# Antibody Fv variants against methionine–tRNA ligase

The target is methionine–tRNA ligase: MVTIEDFSKIELRIGKIVEVEDLEGAKKPIYAMKVDLGELGIRSIAAGIKDVYSKEQLLGKRVVVVANLDPKRIANFVSEGMVLAAEDESGISLLGPDKELMPGSRVR

The starting Fv, with each chain numbered sequentially: VH: QVQLVQSGAEVKKPGASVKVSCKASGYTFTKGVMNWMRQAPGQGLEWMGWIVLGYRAITYADKFQGRVTFTLDTSISTAYMELSRLRSDDTAVYYCARDISESEYSPEGDEIWGQGTLVTVSS VL: DVVMTQSPLSLPVTLGQPASISCRSSQSVENEYGFTYLHWYLQKPGQSPQLLIYLASNRASGVPDRFSGSGSGTDFTLKISRVEAEDVGVYYCMQDLRYPFTFGQGTKLEIK

Folding the sequences together gives this model.
């Protein structure tokens, strides 16, 4: 059973994707992104969503970011968070706010 | 010319602390990672942890959690490792090391190591 | 922790002959995107370690082409096609996929 205190350990923020690049040499489709988290600054985030989103669809998109994960190196790219997605049989979809919110907005 | 220059050798008593500096020159200090390793005399290499230079996320190896602290002074391009409550088995050469890559989006890269700092812990 | 096991631990070699060093990890060191986080280092006598091979098979800058790395999953090999005097030292494999990052025990290469 997870308590509300356990959930509160996860820092969730609204981010705005401001840069999307390919990671060279990856055997599976992955983007290297820069995501604006407002007061928390710009975060580098890798995401395996290249086969479901184009770069044009991602630029400017508001997403939900886990902002307090341990960093993960992917080749020379250091991923500093995780974008949230949902999945069913029809595919993968990024989670975001229903209405536009400022980068760095808290999620509860 | 890319270099990491570490502070000089130190002799400490058990229970003391040591702070090793690692100054970078000839390369940007604000991207990539800085790793810290140590090597006891006649033994292999042990990873102590790393700091992501940009946003300063730190991961310590569990063995050192609670005794080690990484800090940065970006104004002088210097990383620090402080190890507290020293024991005789902390006697080792301590190394800093960082990536030197042309692009974070490419797997190509290289790595530089500091010259090492001998820390001797004896009563 | 991911245990990195090297063999042999001591490797006497005649100048000009090939050498081969094995490294086995207790868990896969390949990430979900296909990068293999296995690296090889050489520590020459009295020096800091230097990177030889990164991501299993890529030579670092300035590393002669007589050095090659191969392998996948949990089994990796460093080969030197013709050993030269300057190749003396201790060779380490290392993984940096899973915390804590870990090194093999080292293989001491000597000219016999």
């Amino acid at each position: 059973m997870v308590t509300i205190e356990d959930f509160s350990k996860i820092e969730l923020r609204i981010g705005k994707i401001v840069e999307v690049e390919d990671l060279e040499g990856a055997k599976k489709p992955i983007y290297a992104m820069k995501v604006d988290l407002g007061e928390l600054g710009i975060r580098s985030i890798a995401a395996g969503i290249k086969d479901v989103y184009s770069k044009e669809q991602l630029l400017g998109k508001r997403v939900v970011v886990v902002a307090n994960l341990d960093p993960k190196r992917i080749a020379n790219f250091v991923s500093e968070g995780m974008v949230l997605a949902a999945e069913d049989e029809s595919g993968i979809s990024l989670l975001g706010p229903d209405k536009e919110l400022m980068p760095g907005s808290r999620v509860r | 010319q890319v270099q990491l220059v570490q502070s000089g050798a130190e002799v400490k008593k058990p229970g003391a602390s040591v702070k090793v500096s690692c100054k970078a020159s000839g390369y940007t200090f604000t991207k990539g990672v800085m790793n810290w390793m140590r090597q006891a005399p006649g033994q292999g290499l042990e990873w102590m942890g790393w700091i992501v230079l940009g946003y300063r996320a730190i991961t310590y190896a569990d063995k050192f959690q609670g005794r080690v602290t990484f800090t940065l002074d970006t104004s002088i391009s210097t990383a620090y490792m402080e190890l507290s409550r020293l024991r005789s088995d902390d006697t080792a050469v301590y190394y800093c090391a960082r990536d030197i890559s042309e692009s974070e989006y490419s797997p190509e890269g290289d790595e530089i190591w500091g010259q090492g700092t001998l820390v001797t812990v004896s009563s | 922790d991911v245990v990195m096991t090297q063999s042999p631990l001591s490797l006497p070699v005649t100048l000009g002959q090939p050498a081969s060093i094995s490294c086995r990890s207790s868990q896969s060191v390949e990430n979900e995107y296909g990068f293999t986080y296995l690296h090889w280092y050489l520590q020459k006598p009295g020096q800091s370690p230097q990177l030889l091979i990164y991501l299993a098979s890529n030579r670092a800058s300035g590393v002669p082409d007589r050095f090659s790395g191969s392998g996948s999953g949990t089994d990796f090999t460093l080969k030197i096609s013709r050993v030269e005097a300057e190749d003396v030292g201790v060779y380490y494999c290392m993984q940096d996929l899973r915390y804590p990052f870990t090194f093999g025990q080292g293989t001491k290469l000597e000219i016999k």

Every structure and every effect on binding described here is computed, not measured.

## Light-chain CDR1 and heavy-chain CDR3

The first candidate, with arginine in place of light-chain Tyr33, is predicted to bind the target more loosely. The tyrosine lies against the target's Ile30 and Ile74, while its backbone hydrogen-bonds to those of Lys27 and Lys28. The arginine variant cannot be placed reliably, but a positive side chain seems a poor match for two isoleucines beside two lysines. The starting sequence remains the working design, the one on which the next replacement is made and judged.

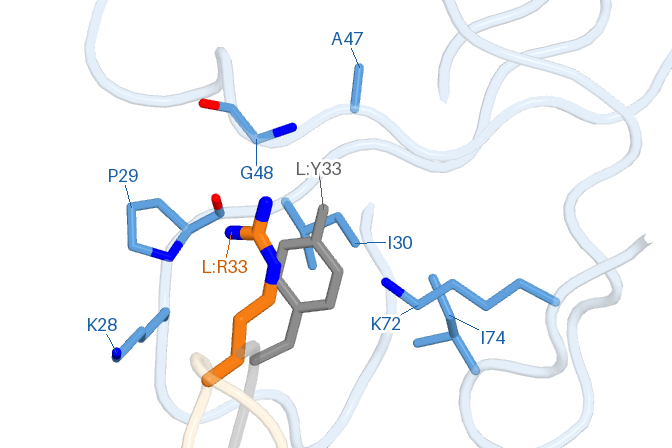
Arginine (orange) in place of light-chain Tyr33 (gray), overlaid on the starting pose, with target residues including Lys28, Ile30 and Ile74 in blue. Here and below, any dashes link polar atoms that lie close in one sampled model; the text follows the consensus of the predictions, so the two can differ.

The model suggests that histidine in place of heavy-chain Gly109 raises affinity. Glycine only grazes the target's Asn76, whereas histidine hydrogen-bonds to it. Heavy-chain Ser106 and Glu108 already hold this asparagine through backbone hydrogen bonds, so the gain plausibly comes from giving it another polar partner. His109 joins the working design.

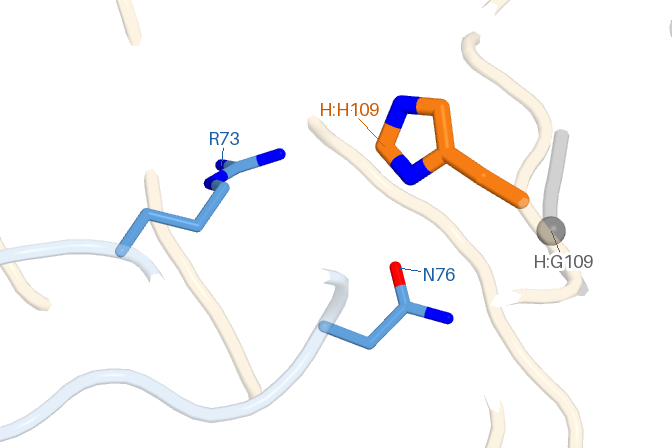
Histidine in place of heavy-chain Gly109, with the target's Arg73 and Asn76.

Next comes glutamate in place of heavy-chain Ser101, and the predicted hold on the target is looser. Both residues rest against the target's Asn76, so the contacts do not explain the loss. There may be a cost to bringing another carboxylate into an already acidic loop. Serine stays.

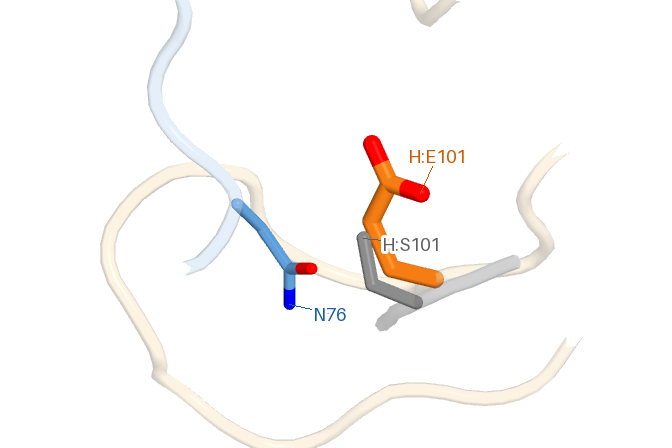
Glutamate in place of heavy-chain Ser101, beside the target's Asn76.

## Heavy-chain CDR2 near the target's Glu80

With threonine in place of heavy-chain Tyr55, the binder is expected to gain affinity over the working design. Tyrosine hydrogen-bonds to the target's Arg43 and leans on both Arg43 and Glu80. Threonine lets go of the arginine but keeps touching Glu80 and adds a hydrogen bond to it. Among other shifts, heavy-chain Val52 also reaches Glu80, while heavy-chain Ala57 eases off the target's Pro71. The shorter hydroxyl side chain probably fits better around the glutamate, and Thr55 is carried forward.

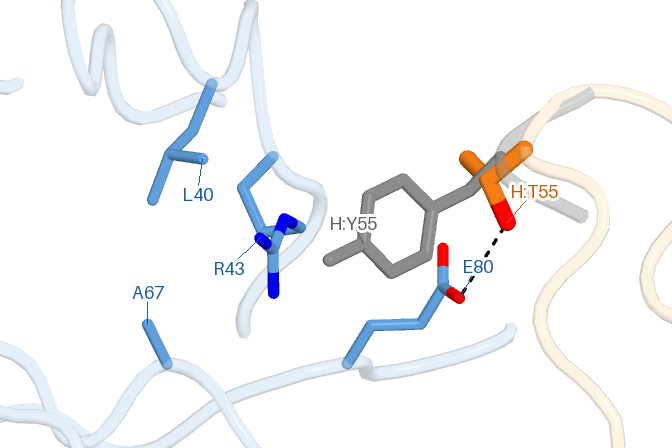
Threonine in place of heavy-chain Tyr55, with the target's Arg43 and Glu80.

## Light-chain CDR1 along the target's Ile74 and Ala75

The candidate carrying arginine in place of light-chain Phe35 is predicted to bind far more loosely. The phenyl ring spans two stretches of the target, Gly25–Ala26 and Ile74–Ala75. There is no trustworthy pose for the variant, though that largely nonpolar surface would offer little to compensate a buried charge. Phe35 is retained.

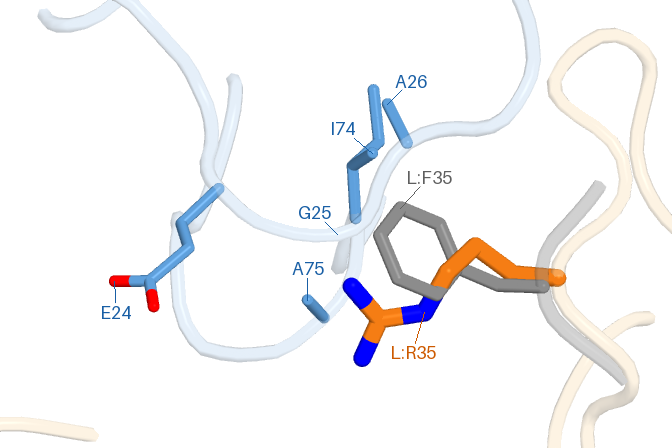
Arginine in place of light-chain Phe35, overlaid on the working design's pose, with the target's Gly25, Ala26, Ile74 and Ala75.

Phenylalanine in place of light-chain Tyr37 leaves the modelled affinity higher than before. Tyrosine touches the target's Arg73 and hydrogen-bonds to the backbone of Arg73 and Ala75. Without the hydroxyl those bonds go, and the ring settles against Arg73, Ile74 and Ala75. A buried hydroxyl must repay the cost of leaving water, and here broader packing appears to be worth more. Phe37 enters the working design.

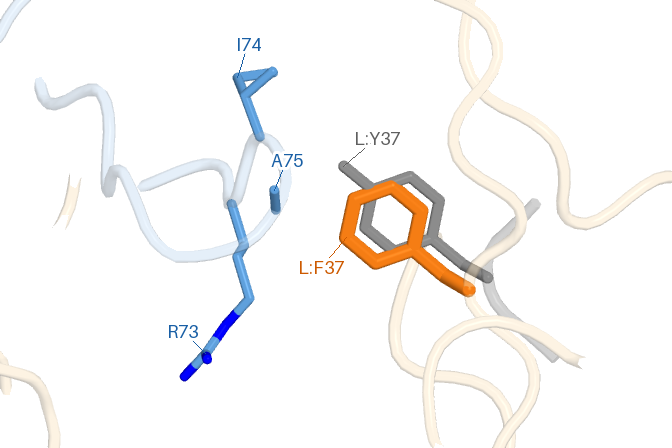
Phenylalanine in place of light-chain Tyr37, with the target's Arg73, Ile74 and Ala75.

## The middle of heavy-chain CDR3

The next replacement is phenylalanine in place of heavy-chain Tyr105, and the computed hold is far looser. This tyrosine lies against the target's Glu21, Ala32 and Phe77, hydrogen-bonds to Glu19, and pairs its backbone with that of Glu24. Only the hydroxyl is removed, which points to the bond with Glu19, but the variant's pose is too uncertain to confirm that. The working design keeps Tyr105.

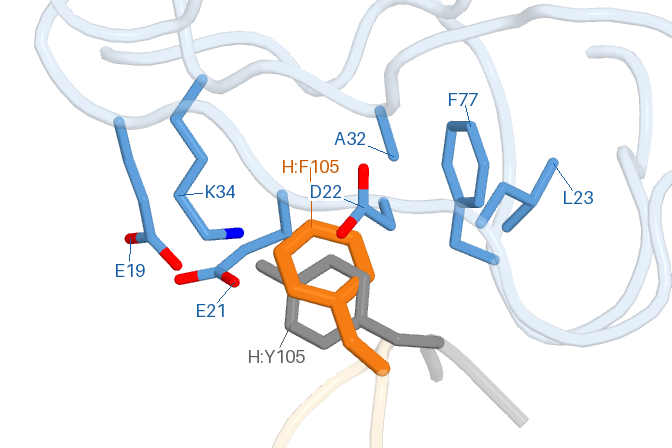
Phenylalanine in place of heavy-chain Tyr105, with the target's Glu19, Glu21, Ala32 and Phe77.

With leucine in place of heavy-chain Ser103, the binder is expected to suffer a large loss of affinity. Serine just brushes the target's Asn76, and the leucine variant gains a backbone hydrogen bond there. Next door, however, heavy-chain Glu104 loses both its backbone pairing and its packing with the target's Phe77. The bulkier residue seems to disturb the way the loop sits, and it is set aside.

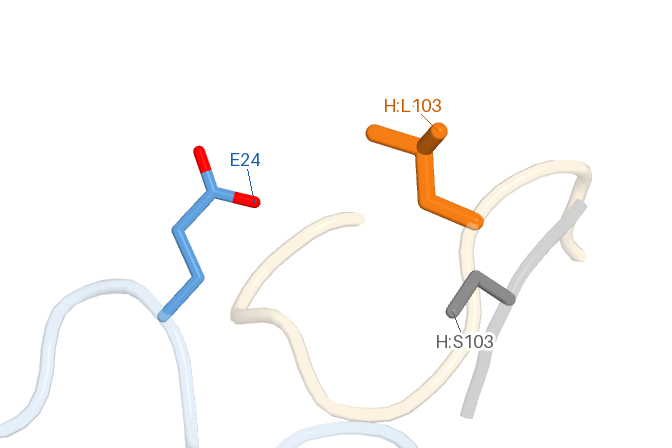
Leucine in place of heavy-chain Ser103, with the target's Glu24.

## Around the target's Pro71 and Lys72

The sequence containing valine in place of light-chain Asn31 is predicted to bind much more loosely. Neither residue makes much contact: asparagine skims the target's Arg73 and Ile74, and valine its Lys72. Although some contacts form elsewhere, light-chain Glu32 loses its salt bridge to Lys72 and light-chain Phe37 comes away from Arg73. Asn31 may serve mainly to position its neighbours, and it stays.

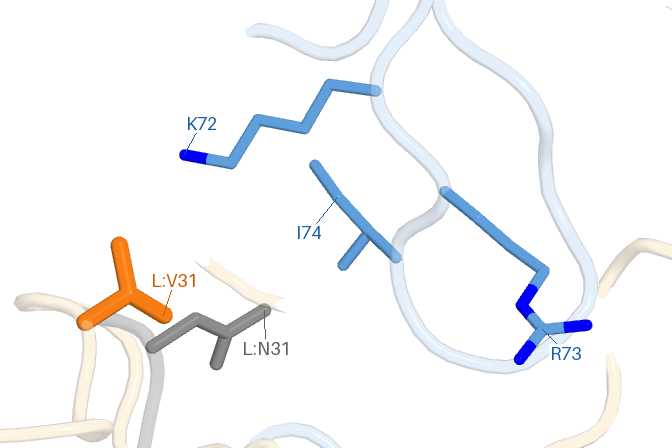
Valine in place of light-chain Asn31, with the target's Lys72, Arg73 and Ile74.

The model suggests that isoleucine in place of heavy-chain Val52 lowers affinity. Isoleucine keeps valine's contacts with the target's Pro71 and Glu80 and adds Val78, while heavy-chain Thr59 parts from the target's Asp70. That exchange does not clearly explain the result, though the extra carbon may crowd a site that valine already fills. Valine is kept.

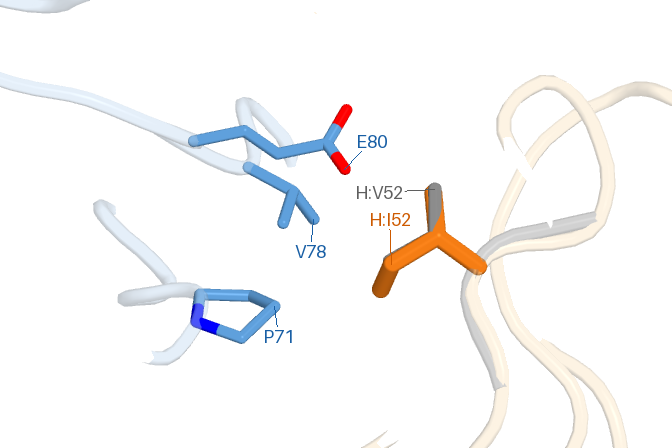
Isoleucine in place of heavy-chain Val52, with the target's Pro71, Val78 and Glu80.

## Facing the target from Glu19 to Ala26

Put lysine in place of heavy-chain Tyr105, and the predicted hold becomes far looser. Lysine forms salt bridges with the target's Glu19 and Glu21 and preserves the backbone bond to Glu24, but the ring's contacts with Ala32 and Phe77 disappear. Matching the charge of this acidic patch apparently cannot make up for leaving its nonpolar part uncovered. The candidate is dropped.

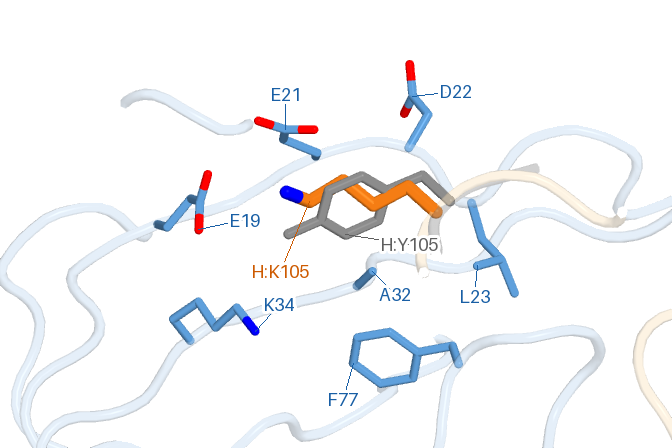
Lysine in place of heavy-chain Tyr105, with the target's Glu19, Glu21, Ala32 and Phe77.

With glutamine in place of heavy-chain Tyr105, affinity is expected to fall far below that of the working design. Glutamine still touches the target's Glu21 and keeps the backbone bond to Glu24, but engages none of Glu19, Ala32 or Phe77. Taken with phenylalanine and lysine, this suggests that the site needs a ring and a polar tip together. Tyrosine supplies both and remains.

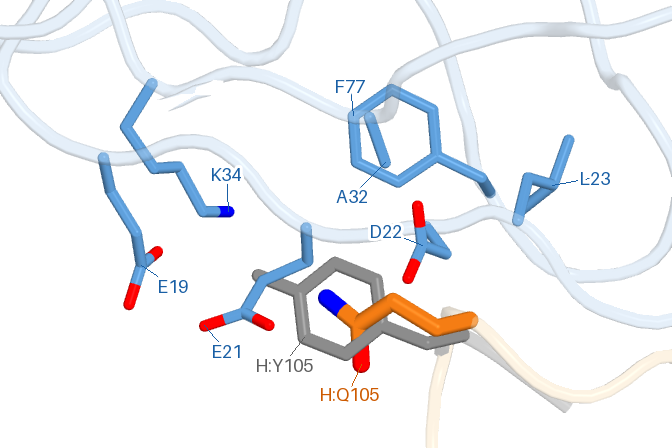
Glutamine in place of heavy-chain Tyr105, with the target's Glu19, Glu21, Ala32 and Phe77.

The candidate with valine in place of light-chain Phe35 is predicted to bind much more weakly. Valine reaches only the target's Ala26, giving up Gly25, Ile74 and Ala75. Since a small nonpolar residue and a long charged one both fare badly here, the likely requirement is a nonpolar face broad enough to bridge both stretches. Phe35 stays.

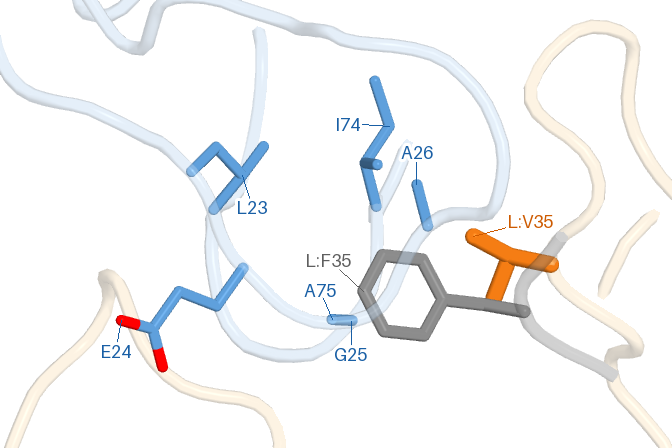
Valine in place of light-chain Phe35, with the target's Gly25, Ala26, Ile74 and Ala75.

## Either side of heavy-chain Tyr105

Serine in place of heavy-chain Glu104 leaves the modelled affinity far lower than before. Serine preserves the backbone pairing and packing with the target's Phe77, but the salt bridge to Lys34 is gone. Bridges from heavy-chain Asp99 to the target's Arg73 and from light-chain Glu32 to its Lys72 also vanish. The long acidic side chain probably helps seat more than its own loop, and the working design keeps it.

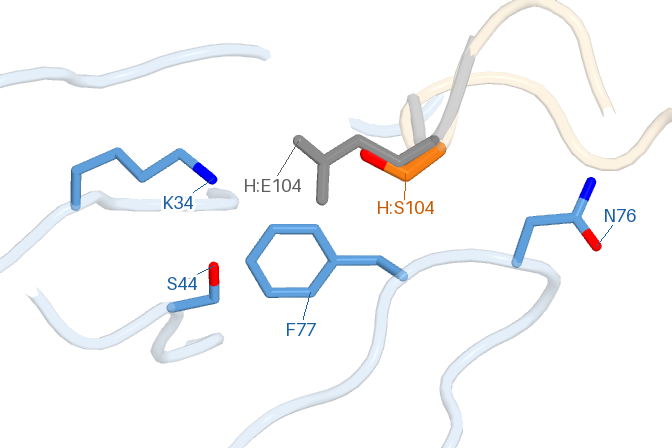
Serine in place of heavy-chain Glu104, with the target's Lys34 and Phe77.

The next replacement is tyrosine in place of heavy-chain Ser106, and the computed hold is looser. The backbone hydrogen bond to the target's Asn76 survives and the ring adds contact with Glu24, so nothing in the contacts accounts for the loss. A small residue may simply suit this part of the loop. Serine is retained.

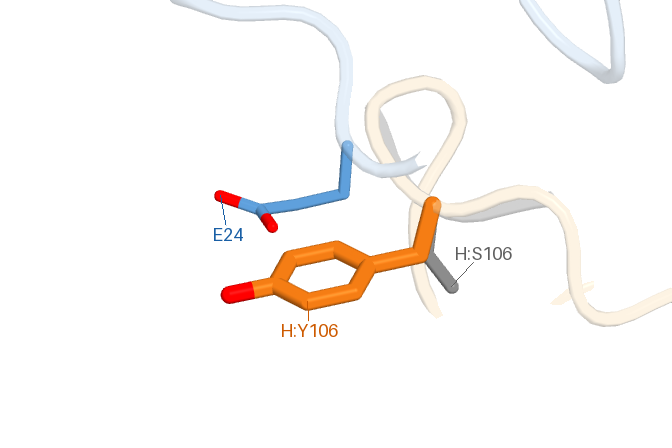
Tyrosine in place of heavy-chain Ser106, beside the target's Glu24.

## Light-chain CDR1 and heavy-chain CDR2

With aspartate in place of light-chain Tyr33, the binder is expected to lose a great deal of affinity. In the working design, tyrosine nestles among the target's Lys28, Ile30, Gly48 and Ile74 and makes a backbone bond to Lys27. Aspartate keeps only glancing contact with Lys28 and Gly48, despite carrying the opposite charge to the lysines. Neither charge tried here helps, which suggests that the ring's packing is what counts. Tyr33 stays.

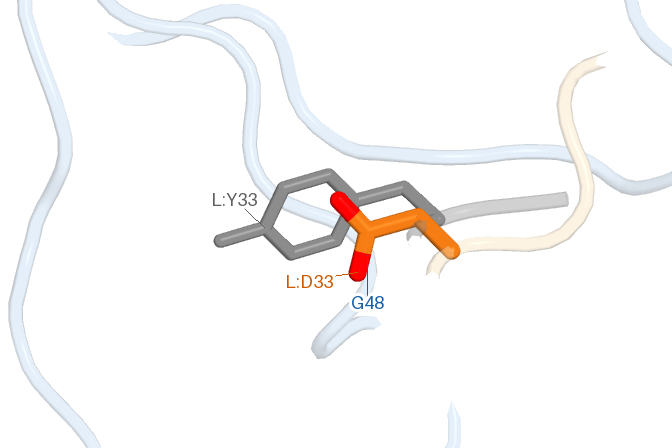
Aspartate in place of light-chain Tyr33, with the earlier binder overlaid on the new pose, near the target's Gly48.

The sequence containing arginine in place of heavy-chain Ala57 is predicted to bind more tightly. Alanine scarcely reaches the target's Pro71 and Glu80. Arginine forms a salt bridge with Glu80, hydrogen-bonds to the backbone of Leu69 and lies against Arg43. That puts two positive charges close together, but the new bonds appear to outweigh the repulsion. Arg57 is carried forward.

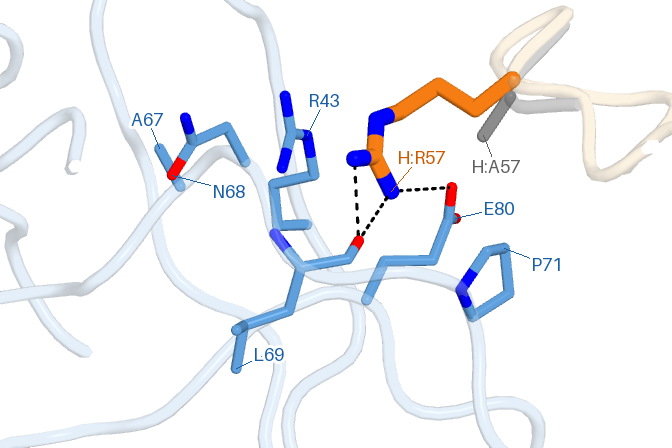
Arginine in place of heavy-chain Ala57, with the target's Arg43, Leu69 and Glu80.

## The whole interface

The best design of the series combines heavy-chain Thr55, Arg57 and His109 with light-chain Phe37, and is predicted to bind far more tightly than the start.

Its sequence: VH: QVQLVQSGAEVKKPGASVKVSCKASGYTFTKGVMNWMRQAPGQGLEWMGWIVLGTRRITYADKFQGRVTFTLDTSISTAYMELSRLRSDDTAVYYCARDISESEYSPEHDEIWGQGTLVTVSS VL: DVVMTQSPLSLPVTLGQPASISCRSSQSVENEYGFTFLHWYLQKPGQSPQLLIYLASNRASGVPDRFSGSGSGTDFTLKISRVEAEDVGVYYCMQDLRYPFTFGQGTKLEIK

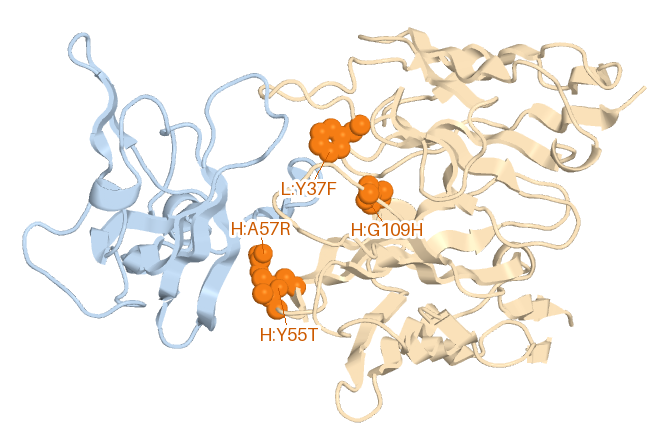
The final complex, with the target in pale blue, the binder in pale orange and the side chains that differ from the start as orange spheres.

The predictions favor aromatic rings on the target's nonpolar surface around Ala26, Ile30, Ile74 and Ala75: tyrosine at light-chain position 33 and phenylalanine at 35 and 37. They also favor tyrosine at heavy-chain 105, against the target's Ala32 and Phe77, over every alternative tried, although its hydrogen bond to Glu19 is absent from the final model.

Around these rings, they favor polar side chains with specific partners. Heavy-chain Glu104 pairs with the target's Lys34, and heavy-chain His109 with its Asn76, while the short hydroxyl of heavy-chain Thr55 and the long positive side chain of Arg57 share its Glu80. Heavy-chain Asp99 and light-chain Asp96 form salt bridges with the target's Arg73, though neither is varied here.

The predictions argue against trading the rings for charged or smaller residues, adding bulk at heavy-chain Val52, Ser103 or Ser106, adding an acid at heavy-chain Ser101, or putting valine in place of light-chain Asn31. Even residues that hardly meet the target can matter, and a new contact is seldom favored when it costs the ring packing, backbone pairing or salt bridges already in place.